# Antibody Fv mutations against a HicB-like antitoxin domain

The starting design was an antibody Fv modelled against a HicB-like antitoxin domain-containing protein from Exiguobacterium. All structures and outcomes here came from computation, not from experiment.

Target: MQKFKYYAVITPDLEDGGFLVRFPDLENVYTEGETLLESVKHAEEVLESMLEVMIDYNDEFSPPSPVSEITIAEGESLVAVEVNVTPKGTTGDFRR

Starting design: VH: EVQLQESGPSLVKPSQTLSLTCSVTGDSIYSGFWSWIRKFPGNKLEYMGYILKSGLTMYHPSLKSRISITRDTSKNQHYLQLSSVTTEDTATYYCANYNFNYWGEGTLVTVSA VL: DIVLTQSPATLSVTPGDSVSLSCRASQSVGSNLHWYQQKSHESPRLLIKYASKLVSGIPSRFSGSGSGTDFTLSINSVETEDFGMYFCQQPNIASVTFGGGTKLEIK

In silico complex, binder last:
């Protein structure tokens, strides 16, 4: 089991309502929610799932940036998201 | 090696629901992330949405009122339903993995009277 | 949605020519842009991820460059197997979009 902690940026969706979630260090990891609290829950789910599959496929991904390096716009929220991922022995390092 | 294969009817009448299955086969334990994409005549690709192992879905905003993606993890399958189809939904439908480096072969679905 | 505009729509070349294909995003995507090749009767194949990272198994004559809104796929010395469709993609899974494609065809 590995512990990962990344910052998510949550942005109100002024056109469609709700909130959009992105991870500055994980450019392919996004989700949304109808409320801010739901968006945080979805951020945890998508981060865990995406890290799981990236580890399973031995894909590269960036380490987390310090909070001081993350810039957010007015109206955005910054949230620390912590997840635990259990590596699957059958998929690790097959590329090596 | 992971393989993805789409299946379902090739002809659907307007106003009906298009239903497709993506079957995942190969040596991997498929655990994570399933996407649907379609390619219209004229080679335009449109991302339709995804479903996670947890059941969390995300759909293209233009499709939200008509689309449902579901899965059965015990069968390594995920499913696309698109309701109230019109001839504009005629396309080749693909399933793909999270980073789009494995795609199914695609299945052409024609919507016509 | 982020609109990706590819140009030209069709590029006619002779094998051995070097070419560049353009993709422009309606707003910045950073380096978060991928390139795909699709030959007739085949599914798309990922060539370049994150603007410039060549996918394992793809020939080194393919390269990508750009960031923000302007991106380029380059093919150094086109081979006969390179003819087909090329798509750019921004993979923001909230609103994943593809470009309209460039057809690379033999002159």
């Amino acid at each position: 089991m590995q512990k990962f902690k990344y910052y998510a940026v949550i942005t109100p969706d002024l056109e469609d309502g709700g909130f959009l979630v992105r991870f500055p260090d994980l450019e392919n990891v996004y989700t949304e929610g109808e409320t801010l609290l739901e968006s945080v829950k979805h951020a945890e789910e998508v981060l865990e799932s995406m890290l799981e599959v990236m580890i399973d496929y031995n894909d590269e991904f960036s380490p987390p940036s310090p909070v001081s390096e993350i810039t957010i716009a007015e109206g955005e929220s910054l949230v620390a998201v912590e997840v635990n991922v259990t590596p699957k022995g059958t998929t690790g390092d097959f590329r090596r | 090696e992971v393989q993805l294969q789409e299946s379902g009817p090739s002809l659907v009448k307007p106003s009906q629901t298009l239903s497709l299955t993506c079957s995942v086969t190969g040596d991997s334990i498929y655990s994570g992330f399933w996407s649907w994409i379609r390619k219209f005549p004229g080679n335009k690709l449109e991302y339709m949405g995804y479903i996670l192992k947890s059941g969390l879905t995300m759909y293209h905003p233009s499709l939200k009122s008509r689309i449902s993606i579901t899965r059965d993890t015990s069968k390594n399958q995920h499913y696309l339903q698109l309701s109230s189809v019109t001839t504009e939904d005629t396309a080749t439908y693909y399933c793909a993995n999270y980073n789009f480096n494995y795609w199914g072969e695609g299945t052409l679905v024609t919507v016509s009277a | 949605d982020i609109v990706l505009t590819q140009s030209p729509a069709t590029l006619s070349v002779t094998p051995g020519d070097s070419v560049s294909l353009s993709c422009r995003a309606s707003q910045s995507v950073g380096s978060n842009l991928h390139w795909y090749q699709q030959k007739s009767h085949e599914s798309p194949r990922l060539l370049i991820k994150y603007a410039s990272k060549l996918v394992s198994g793809i020939p080194s004559r393919f390269s990508g460059s750009g960031s923000g809104t302007d991106f380029t796929l380059s093919i150094n010395s086109v081979e006969t197997e390179d003819f087909g469709m090329y798509f750019c993609q921004q993979p923001n899974i909230a609103s994943v979009t593809f470009g309209g494609g460039t057809k690379l065809e033999i002159k």

Numbering is sequential along each chain; binder residues are marked HC (heavy chain) or LC (light chain). The heavy-chain loops lay along the target helix spanning His42 to Tyr57 and reached Asp59 beyond it, while the light chain met the target loop from Glu27 to Tyr30. Each mutant was compared with its parent, the best design at that point.

## HC Leu52Thr + LC Tyr50Asn

HC Leu52Thr + LC Tyr50Asn left predicted affinity about the same and was not kept. In CDR-H2, the smaller threonine still touched target Ser49 but lost Val46. In CDR-L2, asparagine gave up the tyrosine's packing and hydrogen bond with target Asn28. New contacts elsewhere, including HC Tyr50 against target Val46, may have compensated.

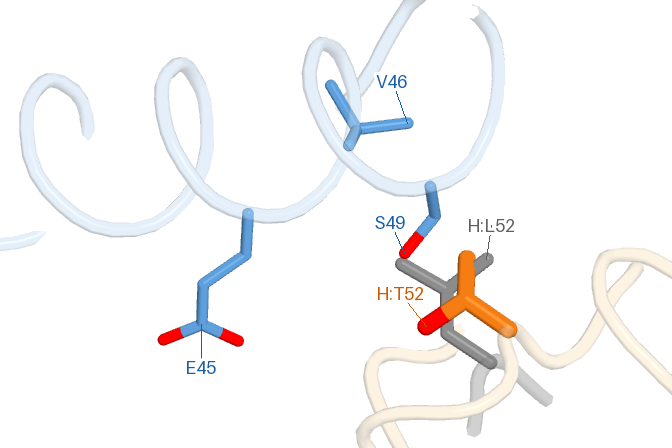
HC Leu52Thr, with the old side chain gray, the new one orange, and target Glu45, Val46 and Ser49 blue. Each close-up shows one of several predicted models, with close polar atoms joined by dashes; the description keeps to bonds found in a majority of the models.

## LC Asn92Ile

LC Asn92Ile made no appreciable difference to predicted binding and was set aside. The CDR-L3 asparagine had rested against target Tyr30, whereas isoleucine only grazed target Glu27.

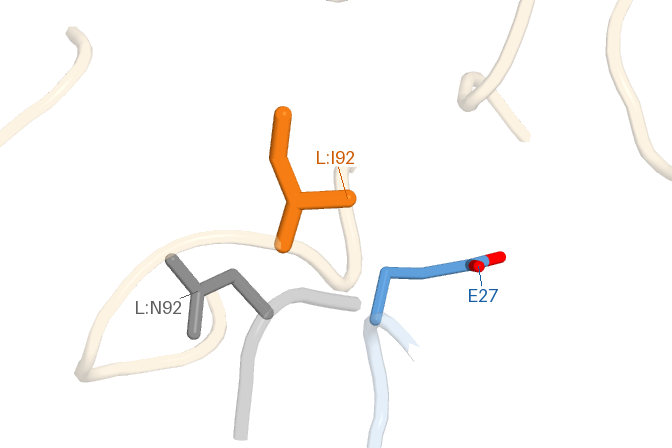
LC Asn92Ile near target Glu27, with the parent overlaid on the mutant's pose.

## LC Asn32Gln

With LC Asn32Gln, expected affinity held steady, so the parent stayed. The longer CDR-L1 amide traded packing and hydrogen bonds at target Glu27 for a hydrogen bond to the backbone of target Pro24, apparently an even exchange.

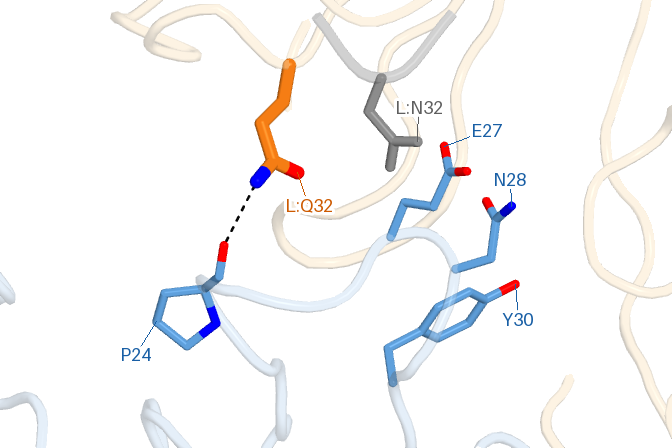
LC Asn32Gln with target Pro24, Glu27, Asn28 and Tyr30.

## LC Asn92Thr

LC Asn92Thr was a comparable predicted binder and was not retained. Threonine merely brushed target Glu27 and Asn28. Both it and LC Ile93 lost their packing on target Tyr30, suggesting those contacts contributed little.

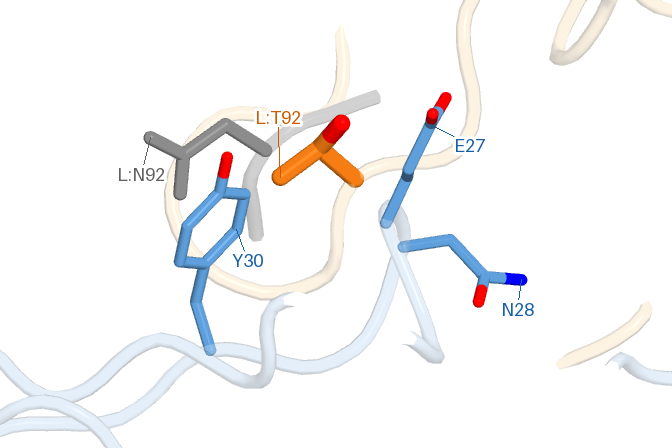
LC Asn92Thr with target Glu27, Asn28 and Tyr30.

## HC Leu52Ile + LC Pro91Leu

HC Leu52Ile + LC Pro91Leu was expected to enhance affinity and became the parent. Isoleucine lay against target Glu45 and Ser49, where leucine had met Val46 and Ser49. In CDR-L3, leucine packed against target Asn28, as proline had. These similar contacts did not explain the gain, and neither mutation was tested alone.

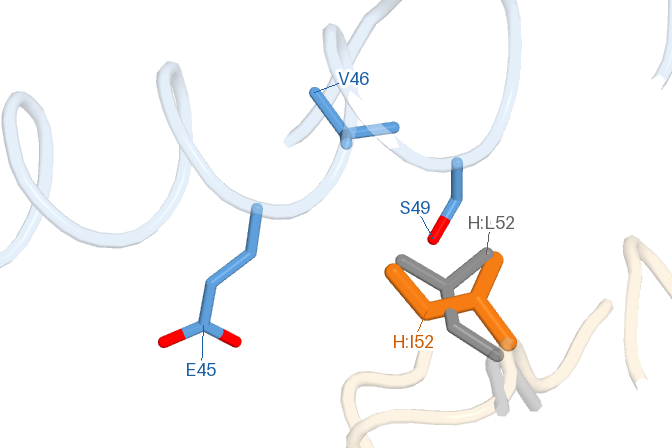
HC Leu52Ile beside target Glu45, Val46 and Ser49.

## LC Asn32His

LC Asn32His was predicted to stabilize the complex greatly and was carried forward. In this parent, asparagine only skimmed target Glu27 and Asn28; histidine packed against Glu27 and hydrogen-bonded to it. HC Phe33 and the HC Tyr98 backbone also engaged target Asn28. Unlike the flexible glutamine tried on the earlier parent, the imidazole offered a rigid ring as well as a donor, which may have suited this acidic loop.

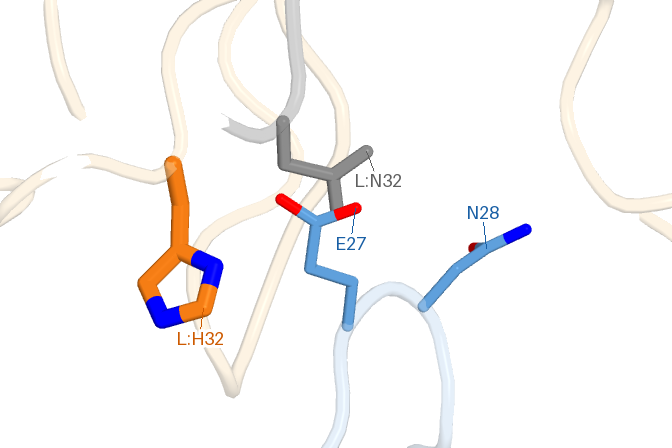
LC Asn32His with target Glu27 and Asn28.

## HC Tyr98Ser + LC Ile93Asn

HC Tyr98Ser + LC Ile93Asn gave a poorer predicted binder and was dropped. The CDR-H3 tyrosine had covered target Met50, Val53, Met54 and Tyr57 and hydrogen-bonded to Asp59. Serine kept only the Met50 contact and a backbone hydrogen bond to target Asn28. LC Asn93 reached target Arg22, Phe23 and Pro24, where isoleucine had made no steady contact, but this probably could not offset the missing ring.

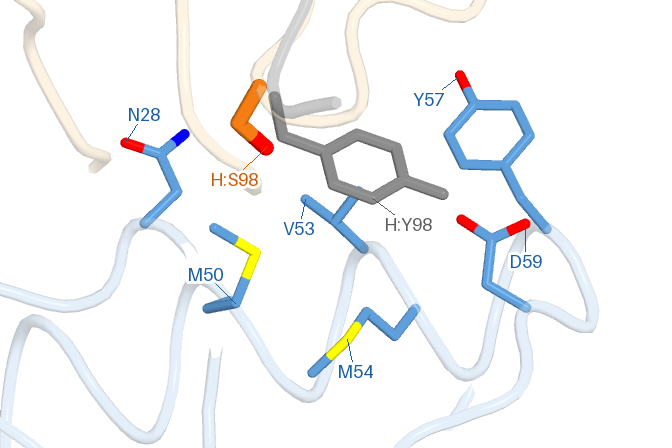
HC Tyr98Ser with target Asn28, Met50, Val53, Met54, Tyr57 and Asp59.

## HC Ser28Gly + HC Tyr102Phe

Predicted stability hardly moved with HC Ser28Gly + HC Tyr102Phe, and the parent stood. The CDR-H1 serine and CDR-H3 tyrosine had only grazed target Lys88 and Tyr57, respectively, and neither replacement made steady contact.

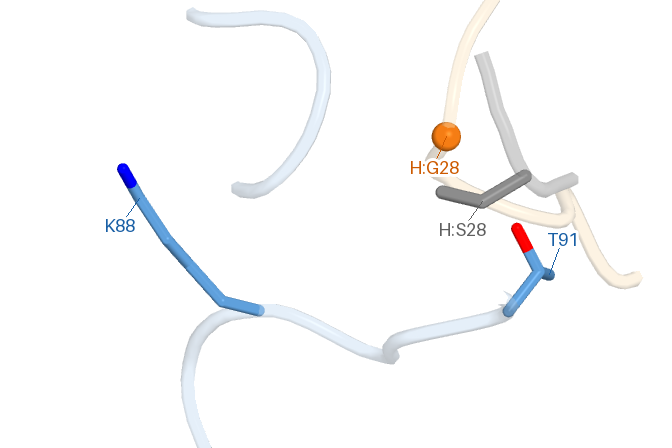
HC Ser28Gly near target Lys88 and Thr91.

## HC Asn99Leu

HC Asn99Leu was expected to reduce affinity and was discarded. Leucine exchanged the CDR-H3 hydrogen bond to target Asp59 for packing on target Val53, Met54 and Tyr57. The pose shifted and HC Tyr98 lost Val53, suggesting that leucine competed with its neighbour for the same hydrophobic patch.

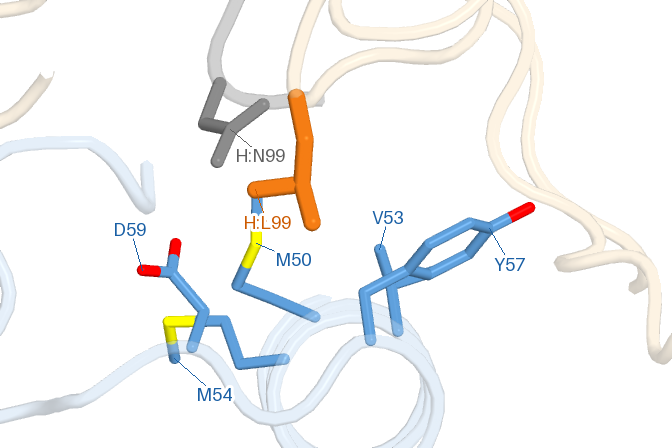
HC Asn99Leu with target Met50, Val53, Met54, Tyr57 and Asp59.

## LC Ser95Leu

LC Ser95Leu produced a better predicted binder, which became the parent. Serine had scarcely reached target Tyr30, while leucine packed against it. LC Asn92 also gained hydrogen bonds to the target backbone at Phe23 and Leu26, so the larger nonpolar side chain may have helped seat CDR-L3.

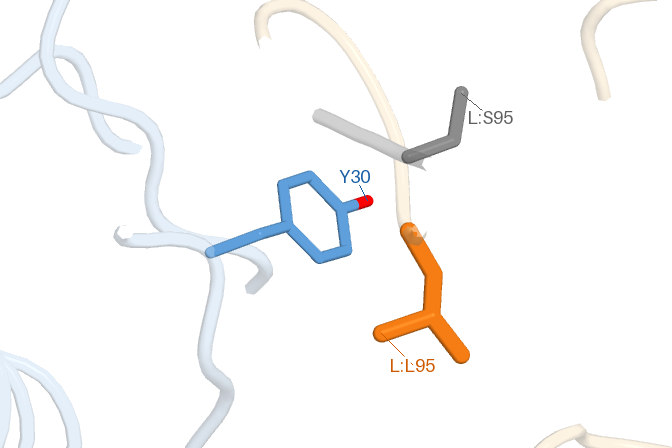
LC Ser95Leu beside target Tyr30.

## HC Ile29Val

HC Ile29Val had little effect on expected affinity and was not adopted. Shortening this CDR-H1 side chain removed only glancing contacts with target Tyr57 and Lys88.

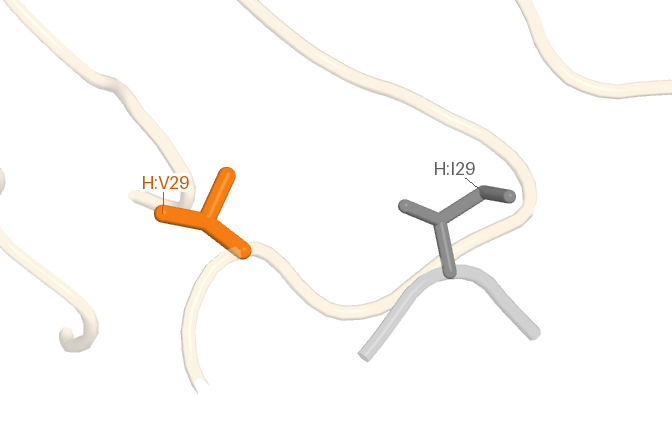
HC Ile29Val, with the parent overlaid on the mutant's pose and no target residue close enough to draw.

## HC Tyr30Ala

The complex was predicted to be about as stable with HC Tyr30Ala, leaving the parent in place. This CDR-H1 ring had only brushed target Tyr57, and alanine made no steady contact, so little appeared to depend on it.

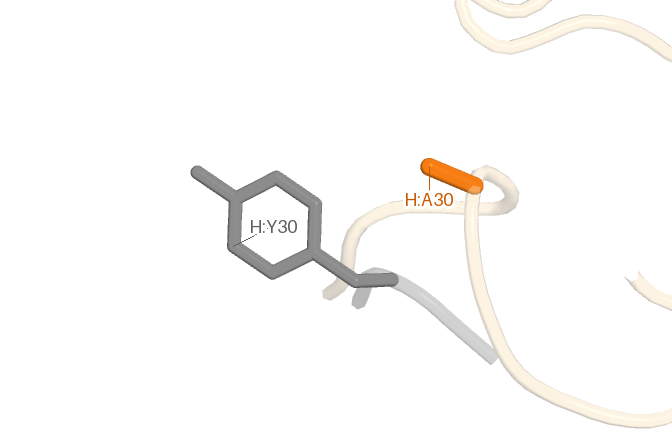
HC Tyr30Ala, with the parent overlaid on the mutant's pose and no target residue within drawing range.

## HC Ser35Ile + HC Ser54His

HC Ser35Ile + HC Ser54His was predicted to destabilize the complex and was rejected. HC Ile35, like the serine before it, only grazed target Asn28. In CDR-H2, histidine lost the serine's hydrogen bond to target Glu45, and both HC Phe33 and LC Leu91 stopped packing on target Asn28. Either bulkier side chain could have been responsible.

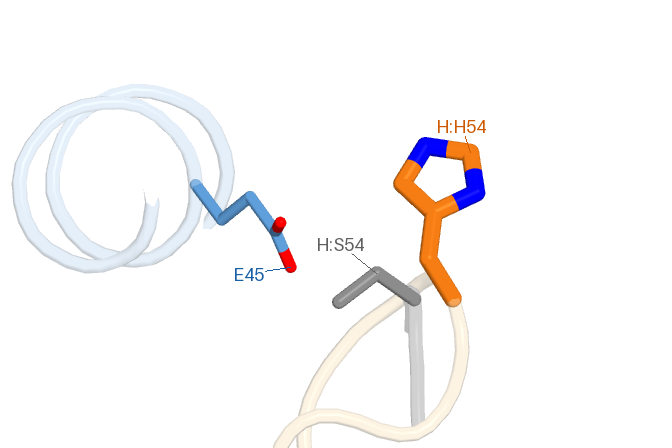
HC Ser54His near target Glu45.

## HC Ser54Thr + HC Tyr98Trp

HC Ser54Thr + HC Tyr98Trp matched the parent in predicted affinity and did not replace it. Threonine preserved the hydrogen bond to target Glu45. Tryptophan lost target Met54 but still covered Met50, Val53 and Tyr57 and hydrogen-bonded to Asp59. Both mutations largely conserved the original chemistry.

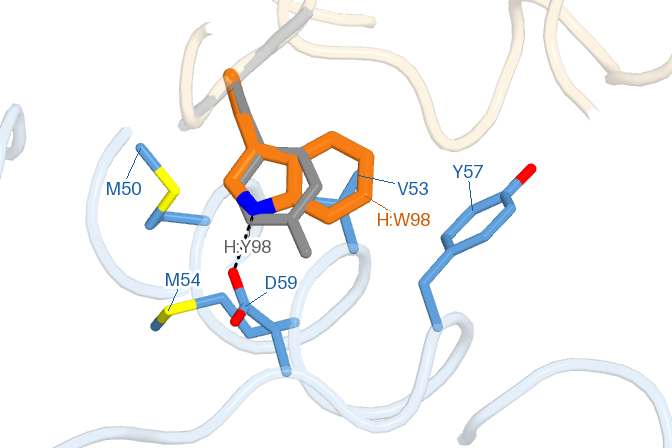
HC Tyr98Trp with target Met50, Val53, Met54, Tyr57 and Asp59.

## HC Tyr30Trp + LC Leu95Asn

Affinity was expected to fall with HC Tyr30Trp + LC Leu95Asn, so the pair was dropped. Tryptophan replaced a faint contact at target Tyr57 with packing on Lys88. Asparagine, however, hardly touched target Tyr30, and LC Asn92 lost its hydrogen bonds to the target backbone. This mirrored the gain from LC Ser95Leu, making the lost leucine the likelier cause.

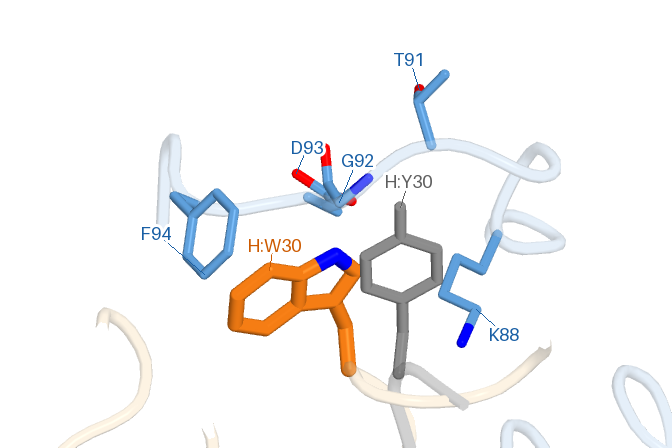
HC Tyr30Trp with target Lys88, Thr91, Gly92, Asp93 and Phe94.

## HC Tyr98Asn

On its own, HC Tyr98Asn yielded a poorer predicted binder and was not kept. Asparagine held none of the tyrosine's contacts with the target helix, Asn28 or Asp59, although HC Asn101 picked up a hydrogen bond to Asp59. Together with the serine and tryptophan mutants, this pointed to a need for a large aromatic side chain.

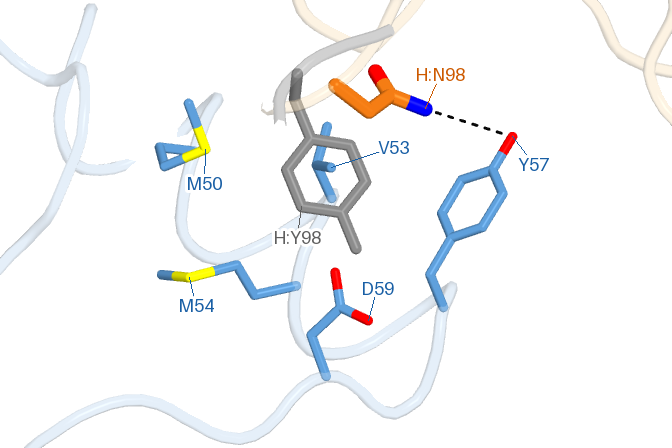
HC Tyr98Asn with target Met50, Val53, Met54, Tyr57 and Asp59.

## The final design and what the target favors

The best design carried HC Leu52Ile + LC Asn32His + LC Pro91Leu + LC Ser95Leu. It was a far better predicted binder than the start, with a confidently modelled interface.

Final design: VH: EVQLQESGPSLVKPSQTLSLTCSVTGDSIYSGFWSWIRKFPGNKLEYMGYIIKSGLTMYHPSLKSRISITRDTSKNQHYLQLSSVTTEDTATYYCANYNFNYWGEGTLVTVSA VL: DIVLTQSPATLSVTPGDSVSLSCRASQSVGSHLHWYQQKSHESPRLLIKYASKLVSGIPSRFSGSGSGTDFTLSINSVETEDFGMYFCQQLNIALVTFGGGTKLEIK

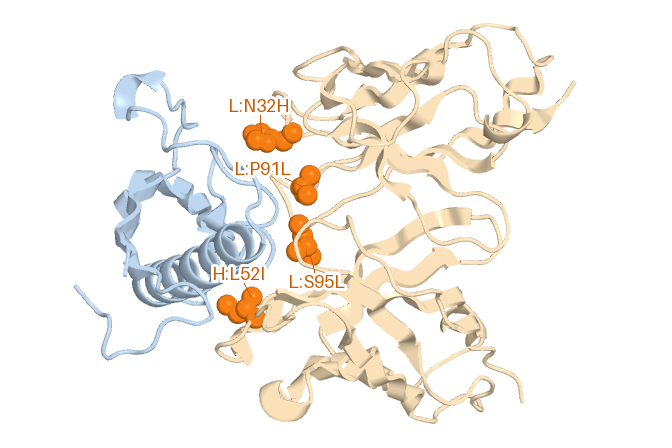
The final complex, with the target pale blue, the binder pale orange and the mutated side chains as orange spheres.

Along the target helix, the predictions favored a large aromatic with a hydrogen-bond donor at HC 98, covering the patch around Met50, Val53 and Tyr57 and reaching Asp59. They also favored asparagine over leucine at HC 99. Serine or threonine at HC 54 kept the hydrogen bond to target Glu45.

At the target loop, the predictions favored histidine at LC 32 against Glu27 and leucine at LC 95 against Tyr30, with LC Asn92 bonding to the loop backbone in the final pose. HC Ile52 and LC Leu91 were supported only as a pair.

The changes to avoid were small polar residues at HC 98 or LC 95, leucine at HC 99, and added bulk at HC 35 and HC 54 together. Trimming the peripheral side chains at HC 28 to 30 brought no predicted benefit.